# Reading a nanobody's interface with a PC4 domain protein

The target is a bacterial protein containing a transcriptional coactivator p15 (PC4) C-terminal domain, and the sequence used may be just one domain of it.

Target sequence: MMNNTATKHEFACNAGKVTEYEVKKHIDTVMVGFRGFSKEVSIVKWNDKNPVFDIRAWRVSDRDGLQYPLRGITFSKEEFIKLREILNSIDVNCIDEYI

Starting nanobody (VHH): QWQLVESGGGLVQAGGSLRLSCTASGFTYRIEIMGWYRQTAGNEREWVAFINSRGDTDYADSVKGRFTISRDNAKNTVYLQMNSLKPEDTAVYYCAALTEWYESQPLIRRWYWGQGTPVTVSS

Structure prediction before any mutation:
């Protein structure tokens, strides 16, 4: 019997509020760690709000096998377009002096 | 339907070796990470070793230098070579798989576990 079926996601933040989410579209993965940590770029519907662009860490719990959102940030379409312009302006060959 | 089938467990004396294997089949989406957890009675499962599709590995401190994980991508199989075994390595060993992004609601990635293979290390 295969028992690792997904169910409704709840995320209680530090304020105790239950947060529901629905990933509407996965855009791409920035990285995947060995213990279920990942950084994803997605379009997500948070609670009853309209879907937004989302860049966020996620954890797939090794207790229940379900994926939970960690810290991240959302963007409107306009904000995401501006973010893309900013990122494209970076000369990645020169960032080593800051890192 | 998916399966993770472990084999290779058993009874061994301290200082001995065992080789565990786990074959994944029936997954509709690609497996990005495979590895091993273990569990002793009365305790939570603890991670042991993981390997990704590129062959990168990570190990729990308690097994570094003694255990080696490897993968046969053609067979969707991982192996755990367990050397210099100690009585504290006694546990049920579970194969684990983490899948690639899965667009079906509501999960995006998921852990899957096998049924476990017991390992007993006698002193």
């Amino acid at each position: 019997m295969m028992n690792n079926t997904a169910t409704k996601h709840e995320f209680a933040c530090n304020a105790g509020k239950v947060t529901e989410y629905e990933v509407k579209k996965h855009i791409d993965t920035v990285m995947v760690g060995f213990r279920g940590f990942s950084k994803e770029v997605s379009i997500v519907k948070w609670n009853d709000k309209n879907p937004v662009f989302d860049i966020r860490a996620w954890r797939v719990s090794d207790r229940d096998g379900l994926q939970y959102p960690l810290r991240g940030i959302t963007f409107s379409k306009e904000e995401f377009i501006k973010l893309r312009e900013i990122l494209n302006s970076i000369d990645v060959n020169c960032i080593d002096e800051y890192i | 339907q998916w399966q993770l089938v472990e084999s290779g467990g058993g009874l061994v004396q301290a200082g001995g070796s065992l080789r565990l294997s786990c074959t994944a089949s029936g997954f509709t989406y690609r497996i990005e990470i495979m590895g091993w957890y273990r569990q002793t009675a009365g305790n939570e499962r603890e991670w042991v070793a993981f390997i990704n599709s590129r062959g990168d590995t990570d190990y729990a401190d308690s097994v570094k230098g003694r255990f080696t994980i490897s993968r046969d991508n053609a067979k969707n199989t991982v192996y755990l070579q367990m050397n210099s075994l100690k009585p504290e390595d006694t546990a049920v060993y579970y194969c684990a798989a983490l899948t690639e992004w899965y667009e079906s609601q509501p999960l995006i990635r998921r852990w899957y576990w096998g049924q476990g293979t017991p390992v007993t290390v006698s002193s």

The site combines strands and loops. The target's strands present hydrophobic V32, F34 and V60 along with polar H26, T29 and E40, while its loops contribute charged R35 and D62. Numbering is sequential along each chain and follows no antibody scheme.

In the starting binder, I33 of CDR1 and F50, N52 and D58 of CDR2 gather around target F34. Framework residues Y37 and W113 meet target D62, and CDR3 spreads from the strands to the target's N-terminal segment. All structures and outcomes here are model predictions, so experiments might show something different. Each step is compared with the incumbent, the best design up to that point.

## Step 1: R110F

Replacing CDR3 R110 with phenylalanine leaves predicted binding essentially unchanged. The arginine rests against target N4, whereas the ring meets A6 in a shifted pose. This looks like an even trade within the target's N-terminal segment, and the starting design remains the incumbent.

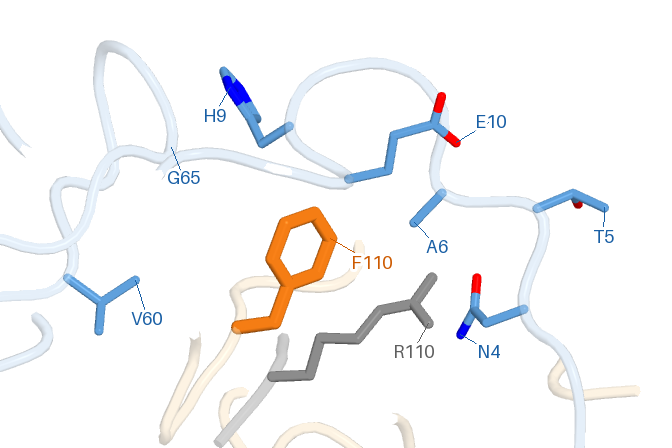
R110F, with the old side chain in gray, the new one in orange and target residues, including N4, T5 and A6, in blue. Each close-up shows one of several predicted models, with close polar atoms joined by dashes; the text goes by what most predictions agree on, which may be fewer bonds.

## Step 2: W111L

W111L, also in CDR3, is predicted to improve binding. The tryptophan lies across target R35, G36, V60 and D62 and hydrogen-bonds to the V60 backbone. Leucine covers D62 and G65, and its main chain hydrogen-bonds to that of G65.

Its neighbours gain too: binder R109 now contacts target V32, binder R110 reaches L66, and binder W113 reaches D64. The smaller side chain probably lets this whole stretch settle closer to the target. L111 is carried forward.

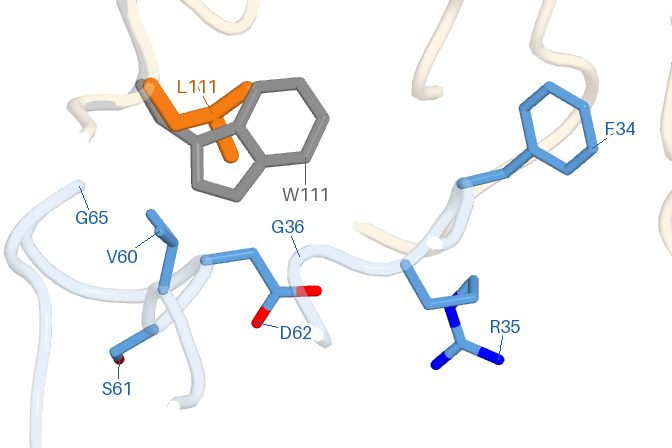
W111L among target R35, G36, V60, D62 and G65.

## Step 3: D58S

In CDR2, D58S is predicted to be severely damaging. The aspartate sits against target F34, and with serine the binder can no longer be placed reliably. That contact hardly explains so large an effect. The carboxylate may help organize the binder's surface around F34, but this is conjecture. D58 stays.

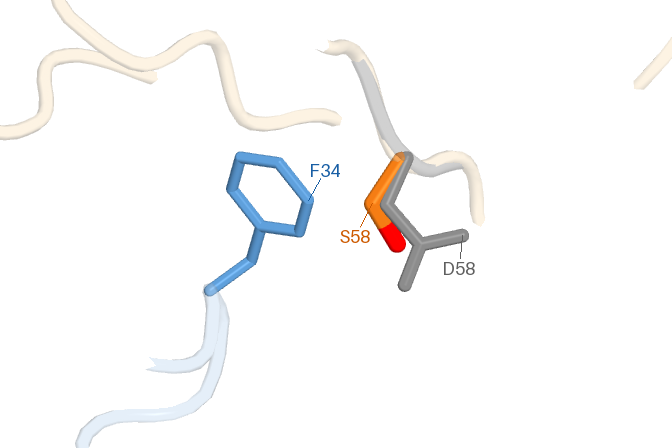
D58S beside target F34, with the variant laid onto the earlier design's pose.

## Step 4: R109Q

Predicted binding is reduced when CDR3 R109 becomes glutamine. The arginine forms a salt bridge with target E40, hydrogen-bonds to T29, leans on V32 and makes a backbone hydrogen bond with Q67. The shorter, neutral glutamine instead bonds to the backbone of target D64 and lies along G65 and L66.

The pose shifts, and binder I108 loses target H26 and Q67. Binder W101 picks up target E40, W58 and Q67, apparently without making up the difference. The incumbent keeps R109.

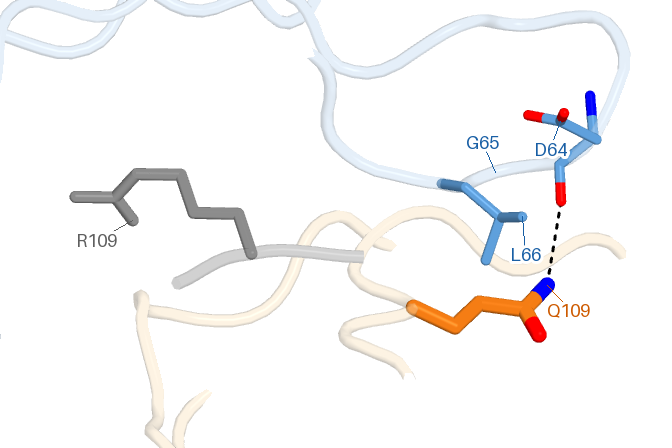
R109Q with target D64, G65 and L66, the old binder superposed on the new pose.

## Step 5: L111T

Threonine in place of CDR3 L111 is predicted to impair binding. The main-chain hydrogen bond to target G65 survives, but the packing against D62 and G65 goes. Binder E32 and R109 also lose target V32, although binder P106 gains V23. A short, polar, beta-branched side chain seems to fill this space less well than leucine, which is retained.

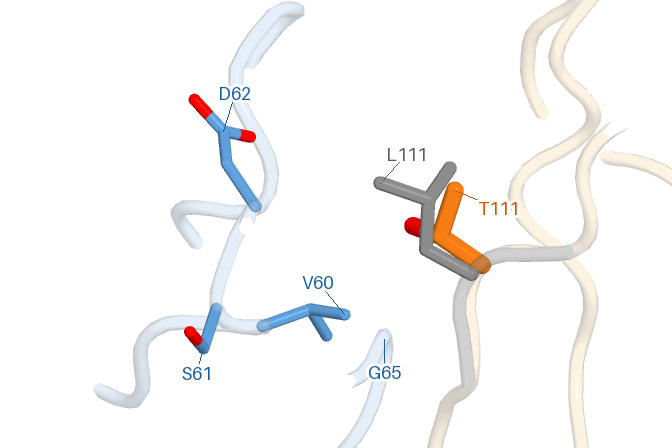
L111T next to target V60, S61, D62 and G65.

## Step 6: P106A

The CDR3 replacement P106A is predicted to be advantageous. Proline contacts target T7 and H9, while alanine, in a shifted pose, sits on V23. Binder Y102 now lies against target H26 and hydrogen-bonds to it, and binder Q105 bonds to target K25. In exchange, binder I108 gives up its hold on target H26 and Q67.

Removing the proline ring frees the backbone, which plausibly lets the loop align with the target strand running from V23 to H26. The incumbent now carries A106 and L111.

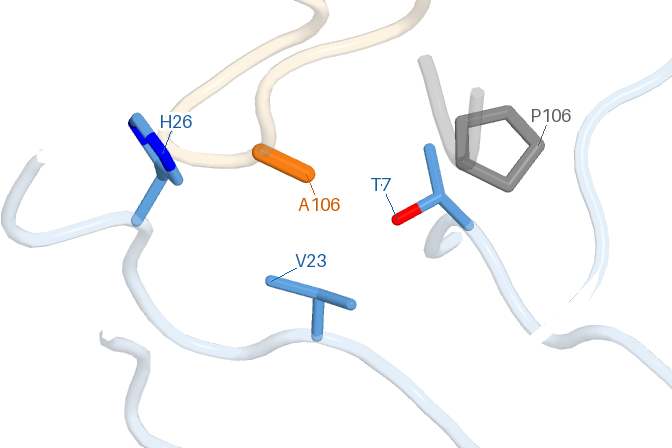
P106A with target T7, V23 and H26, the old binder laid onto the new pose.

## Step 7: D56A

D56A in CDR2 is predicted to be tolerated. Aspartate and alanine both merely graze target F34, so the charge appears to contribute little here. With no clear gain, the incumbent stands.

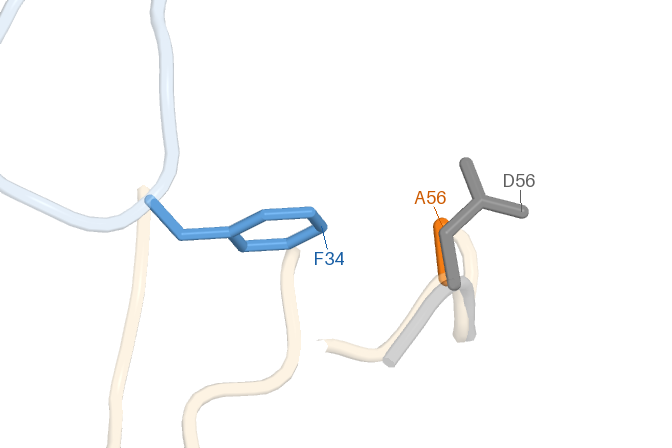
D56A near target F34.

## Step 8: R109L

Leucine at CDR3 position 109 is predicted to diminish binding sharply. It keeps the contact with target V32 and touches V60, but cannot reproduce the arginine's hydrogen bond to T29 or salt bridge with E40. Hydrophobic contact alone seems a poor substitute on this partly polar surface, and the replacement is dropped.

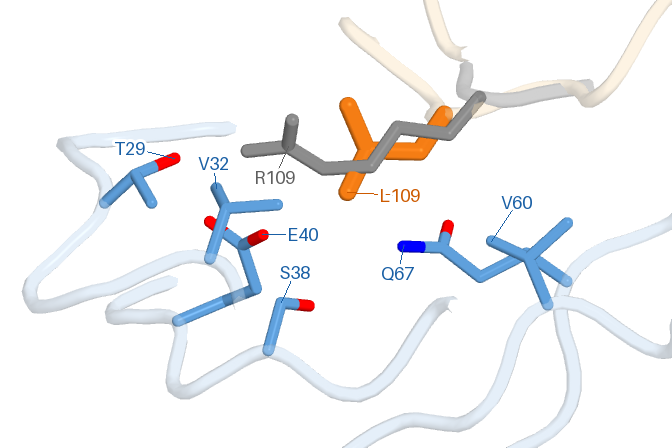
R109L among target T29, V32, E40 and V60.

## Step 9: L107H

With L107H in CDR3, predicted binding is reduced. Both side chains lie against target H26, so the contacts do not explain the difference. The more polar imidazole may cost more to take out of water. The incumbent keeps L107.

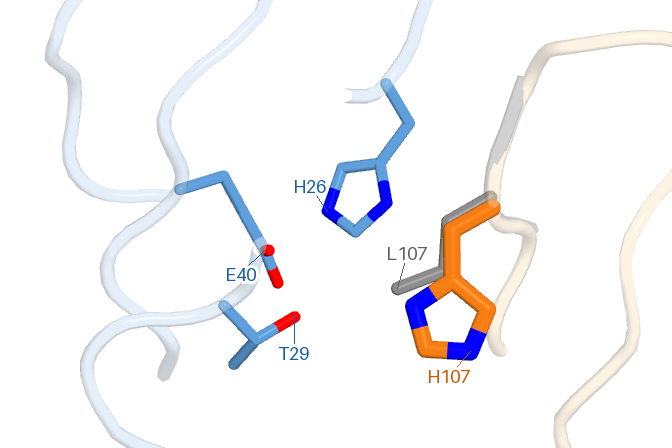
L107H with target H26, T29 and E40.

## Step 10: R109Q

R109Q, now made in the design carrying A106, is predicted to be severely damaging. The arginine's contacts with target T29, V32 and E40 have no clear successors, because the variant finds no dependable binding position. The penalty is larger than in step 4, which suggests that the rearranged CDR3 relies more heavily on arginine. R109 is retained.

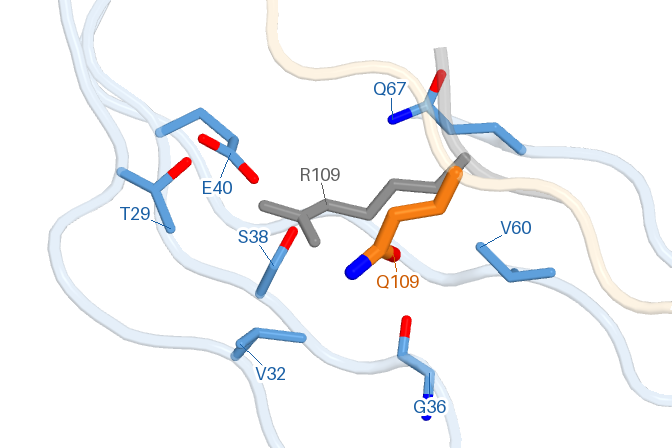
R109Q near target T29, V32 and E40, with the variant superposed on the earlier design's pose.

## Step 11: D56N

Predicted binding is about the same with asparagine at CDR2 position 56. The amide keeps the aspartate's shape without its charge and makes the same glancing contact with target F34. Together with the alanine result, this points to a peripheral position. The replacement is not carried forward.

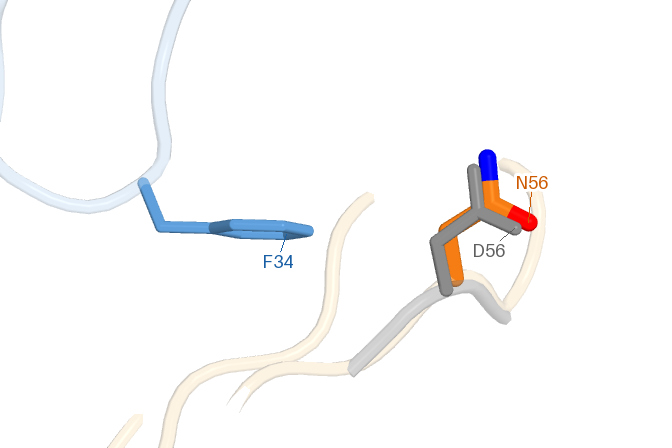
D56N alongside target F34.

## Step 12: L98G

L98G, near the beginning of CDR3, is predicted to be tolerated. Leucine touches target V60, whereas glycine has no lasting contact with the target. Elsewhere, binder R45 gains a hydrogen bond to the backbone of target D62, and binder R109 gains one to target S38 while losing V32. The polar gains may offset the lost packing. The incumbent is unchanged.

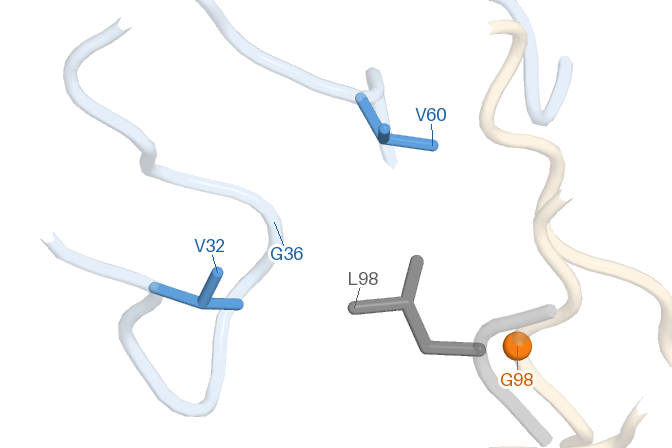
L98G with target V32, G36 and V60.

## Step 13: R109S

Shortening CDR3 R109 to serine is predicted to impair binding greatly. No trustworthy pose emerges, so there are no new contacts to interpret. A small hydroxyl side chain presumably cannot span target T29, V32 and E40 as arginine does, and it brings no charge. R109 stays.

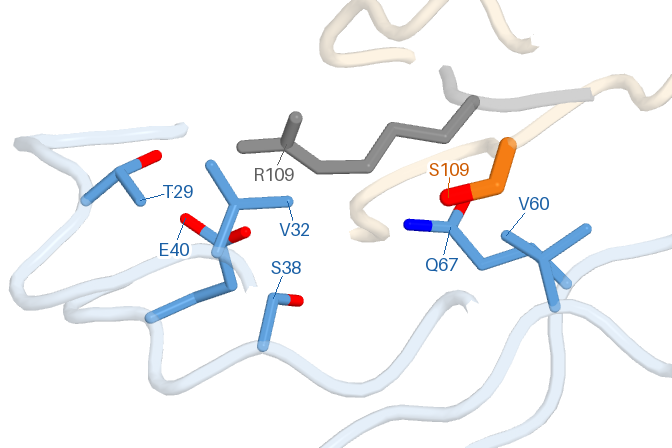
R109S near target T29, V32 and E40, with the variant placed in the earlier design's pose.

## Step 14: I108T

I108T in CDR3 leaves predicted binding effectively unchanged. The isoleucine lost its main contacts in step 6 and now only brushes target Q67, as does threonine. There is probably little hydrophobic burial left to lose. The incumbent keeps I108.

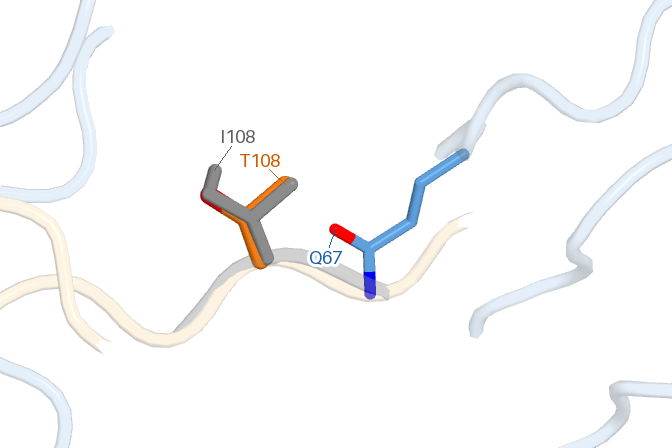
I108T beside target Q67.

## Step 15: R109Y

Predicted binding is greatly reduced by tyrosine at CDR3 position 109. The binder adopts a different pose, in which the tyrosine lies against target Y21, L66 and Q67, pairs its main chain with that of Y21 and hydrogen-bonds to the Q67 backbone. These interactions apparently do not compensate for leaving the arginine's site at target T29, V32 and E40. The variant is set aside.

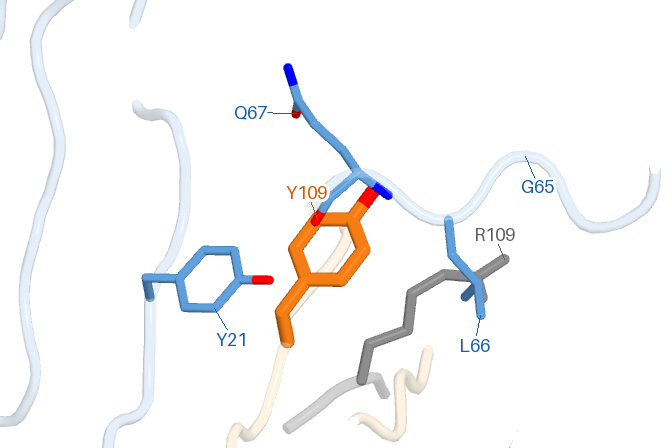
R109Y with target Y21, L66 and Q67, the old binder overlaid on the new pose.

## Step 16: Q105G

Glycine in place of CDR3 Q105 is predicted to be tolerated. The glutamine's packing and hydrogen bond with target K25 disappear, while the main-chain hydrogen bond to H26 persists. The backbone pairing, which needs no side chain, may be what matters at this position. The incumbent stands.

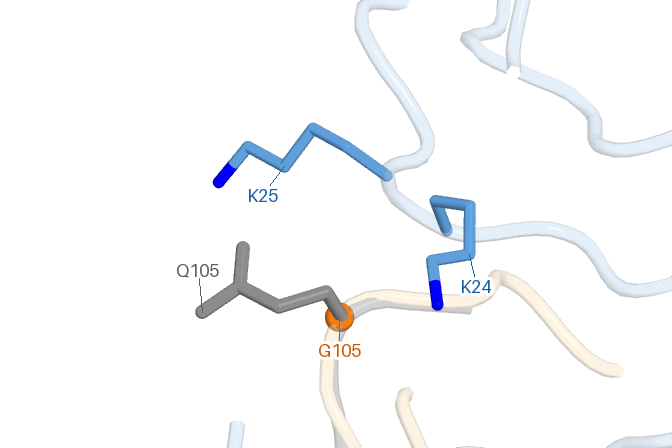
Q105G next to target K24 and K25.

## Step 17: R109F

R109F in CDR3 is predicted to diminish binding markedly. The pose shifts, and the ring meets target Y21 and L66, with a main-chain hydrogen bond to Y21. As with tyrosine, the arginine's contacts with target T29, V32 and E40 are lost, suggesting that aromatic bulk cannot stand in for a long, charged hydrogen-bond donor. R109 is kept.

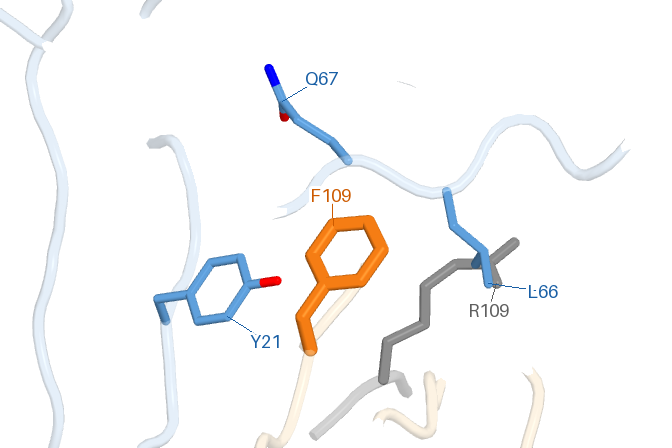
R109F with target Y21, L66 and Q67, the old binder laid onto the new pose.

## Step 18: E100R

The charge reversal E100R in CDR3 is predicted to boost binding. The glutamate has no persistent partner on the target, whereas the arginine hydrogen-bonds to T29. Binder R109 rearranges as well, giving up target T29, V32 and the E40 salt bridge. It now hydrogen-bonds to target S38 and the G36 backbone and regains a backbone hydrogen bond with Q67.

The arginines appear to share out the polar surface, and removing a negative charge in the vicinity of target E40 may also help. The improvement comes despite the lost salt bridge, so that pairing alone is unlikely to explain the value of R109. R100 is carried forward.

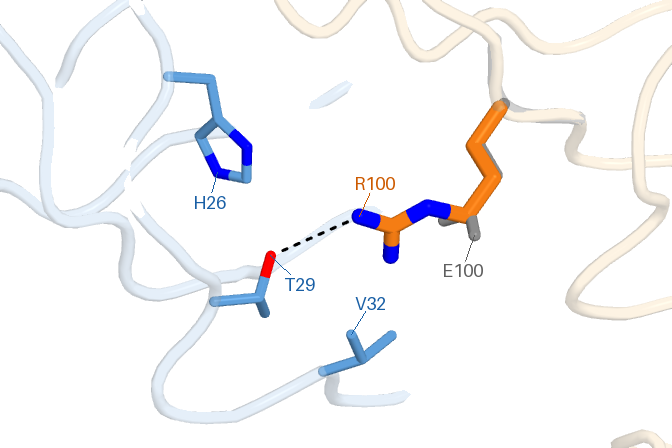
E100R with target H26, T29 and V32.

## The design with E100R, P106A and W111L

The best design overall combines E100R, P106A and W111L, all in CDR3. Its predicted binding is greatly improved over the start, and its interface is modelled with confidence.

Final sequence: QWQLVESGGGLVQAGGSLRLSCTASGFTYRIEIMGWYRQTAGNEREWVAFINSRGDTDYADSVKGRFTISRDNAKNTVYLQMNSLKPEDTAVYYCAALTRWYESQALIRRLYWGQGTPVTVSS

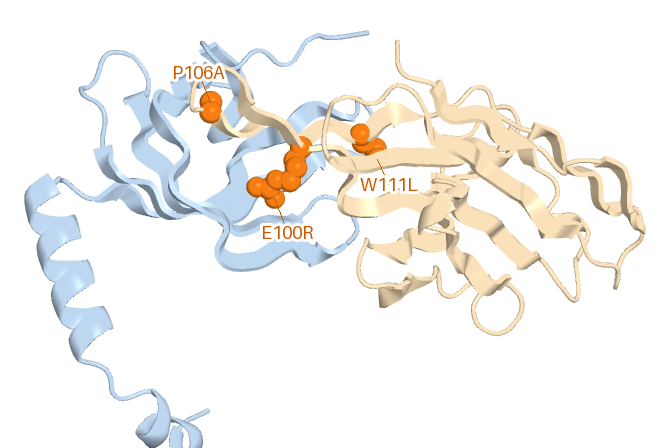
The whole final complex, with the target in pale blue, the binder in pale orange and the side chains that differ from the start as orange spheres.

## What this target wants from a binder

The predictions favor arginine at binder position 109 most clearly. Its length and hydrogen-bond donors seem suited to the mixed surface around target G36, S38, V60 and Q67, and glutamine, leucine, serine, tyrosine and phenylalanine all reduce predicted binding. Arginine is also preferred to glutamate at binder position 100, where it reaches target T29.

Elsewhere in CDR3, the models favor side chains that appear to let the backbone pair with the target. Alanine is preferred to proline at 106, against target V23, and leucine to histidine at 107, against H26. At 111, beside target G65, medium-sized aliphatic leucine does better than either bulky tryptophan or polar threonine.

Outside CDR3, the modelled interface rests on binder I33, F50, N52 and D58 around target F34, with framework W47 on target R35, Y37 and W113 on D62, and E44 paired with R63. Of these binder residues only D58 was varied, and the predictions strongly favor it over serine. Binder positions 56, 98, 105, 108 and 110 tolerate the replacements tried, each made singly, and look like the places with most freedom. The changes the predictions disfavor most are replacing R109 and trimming D58 to serine.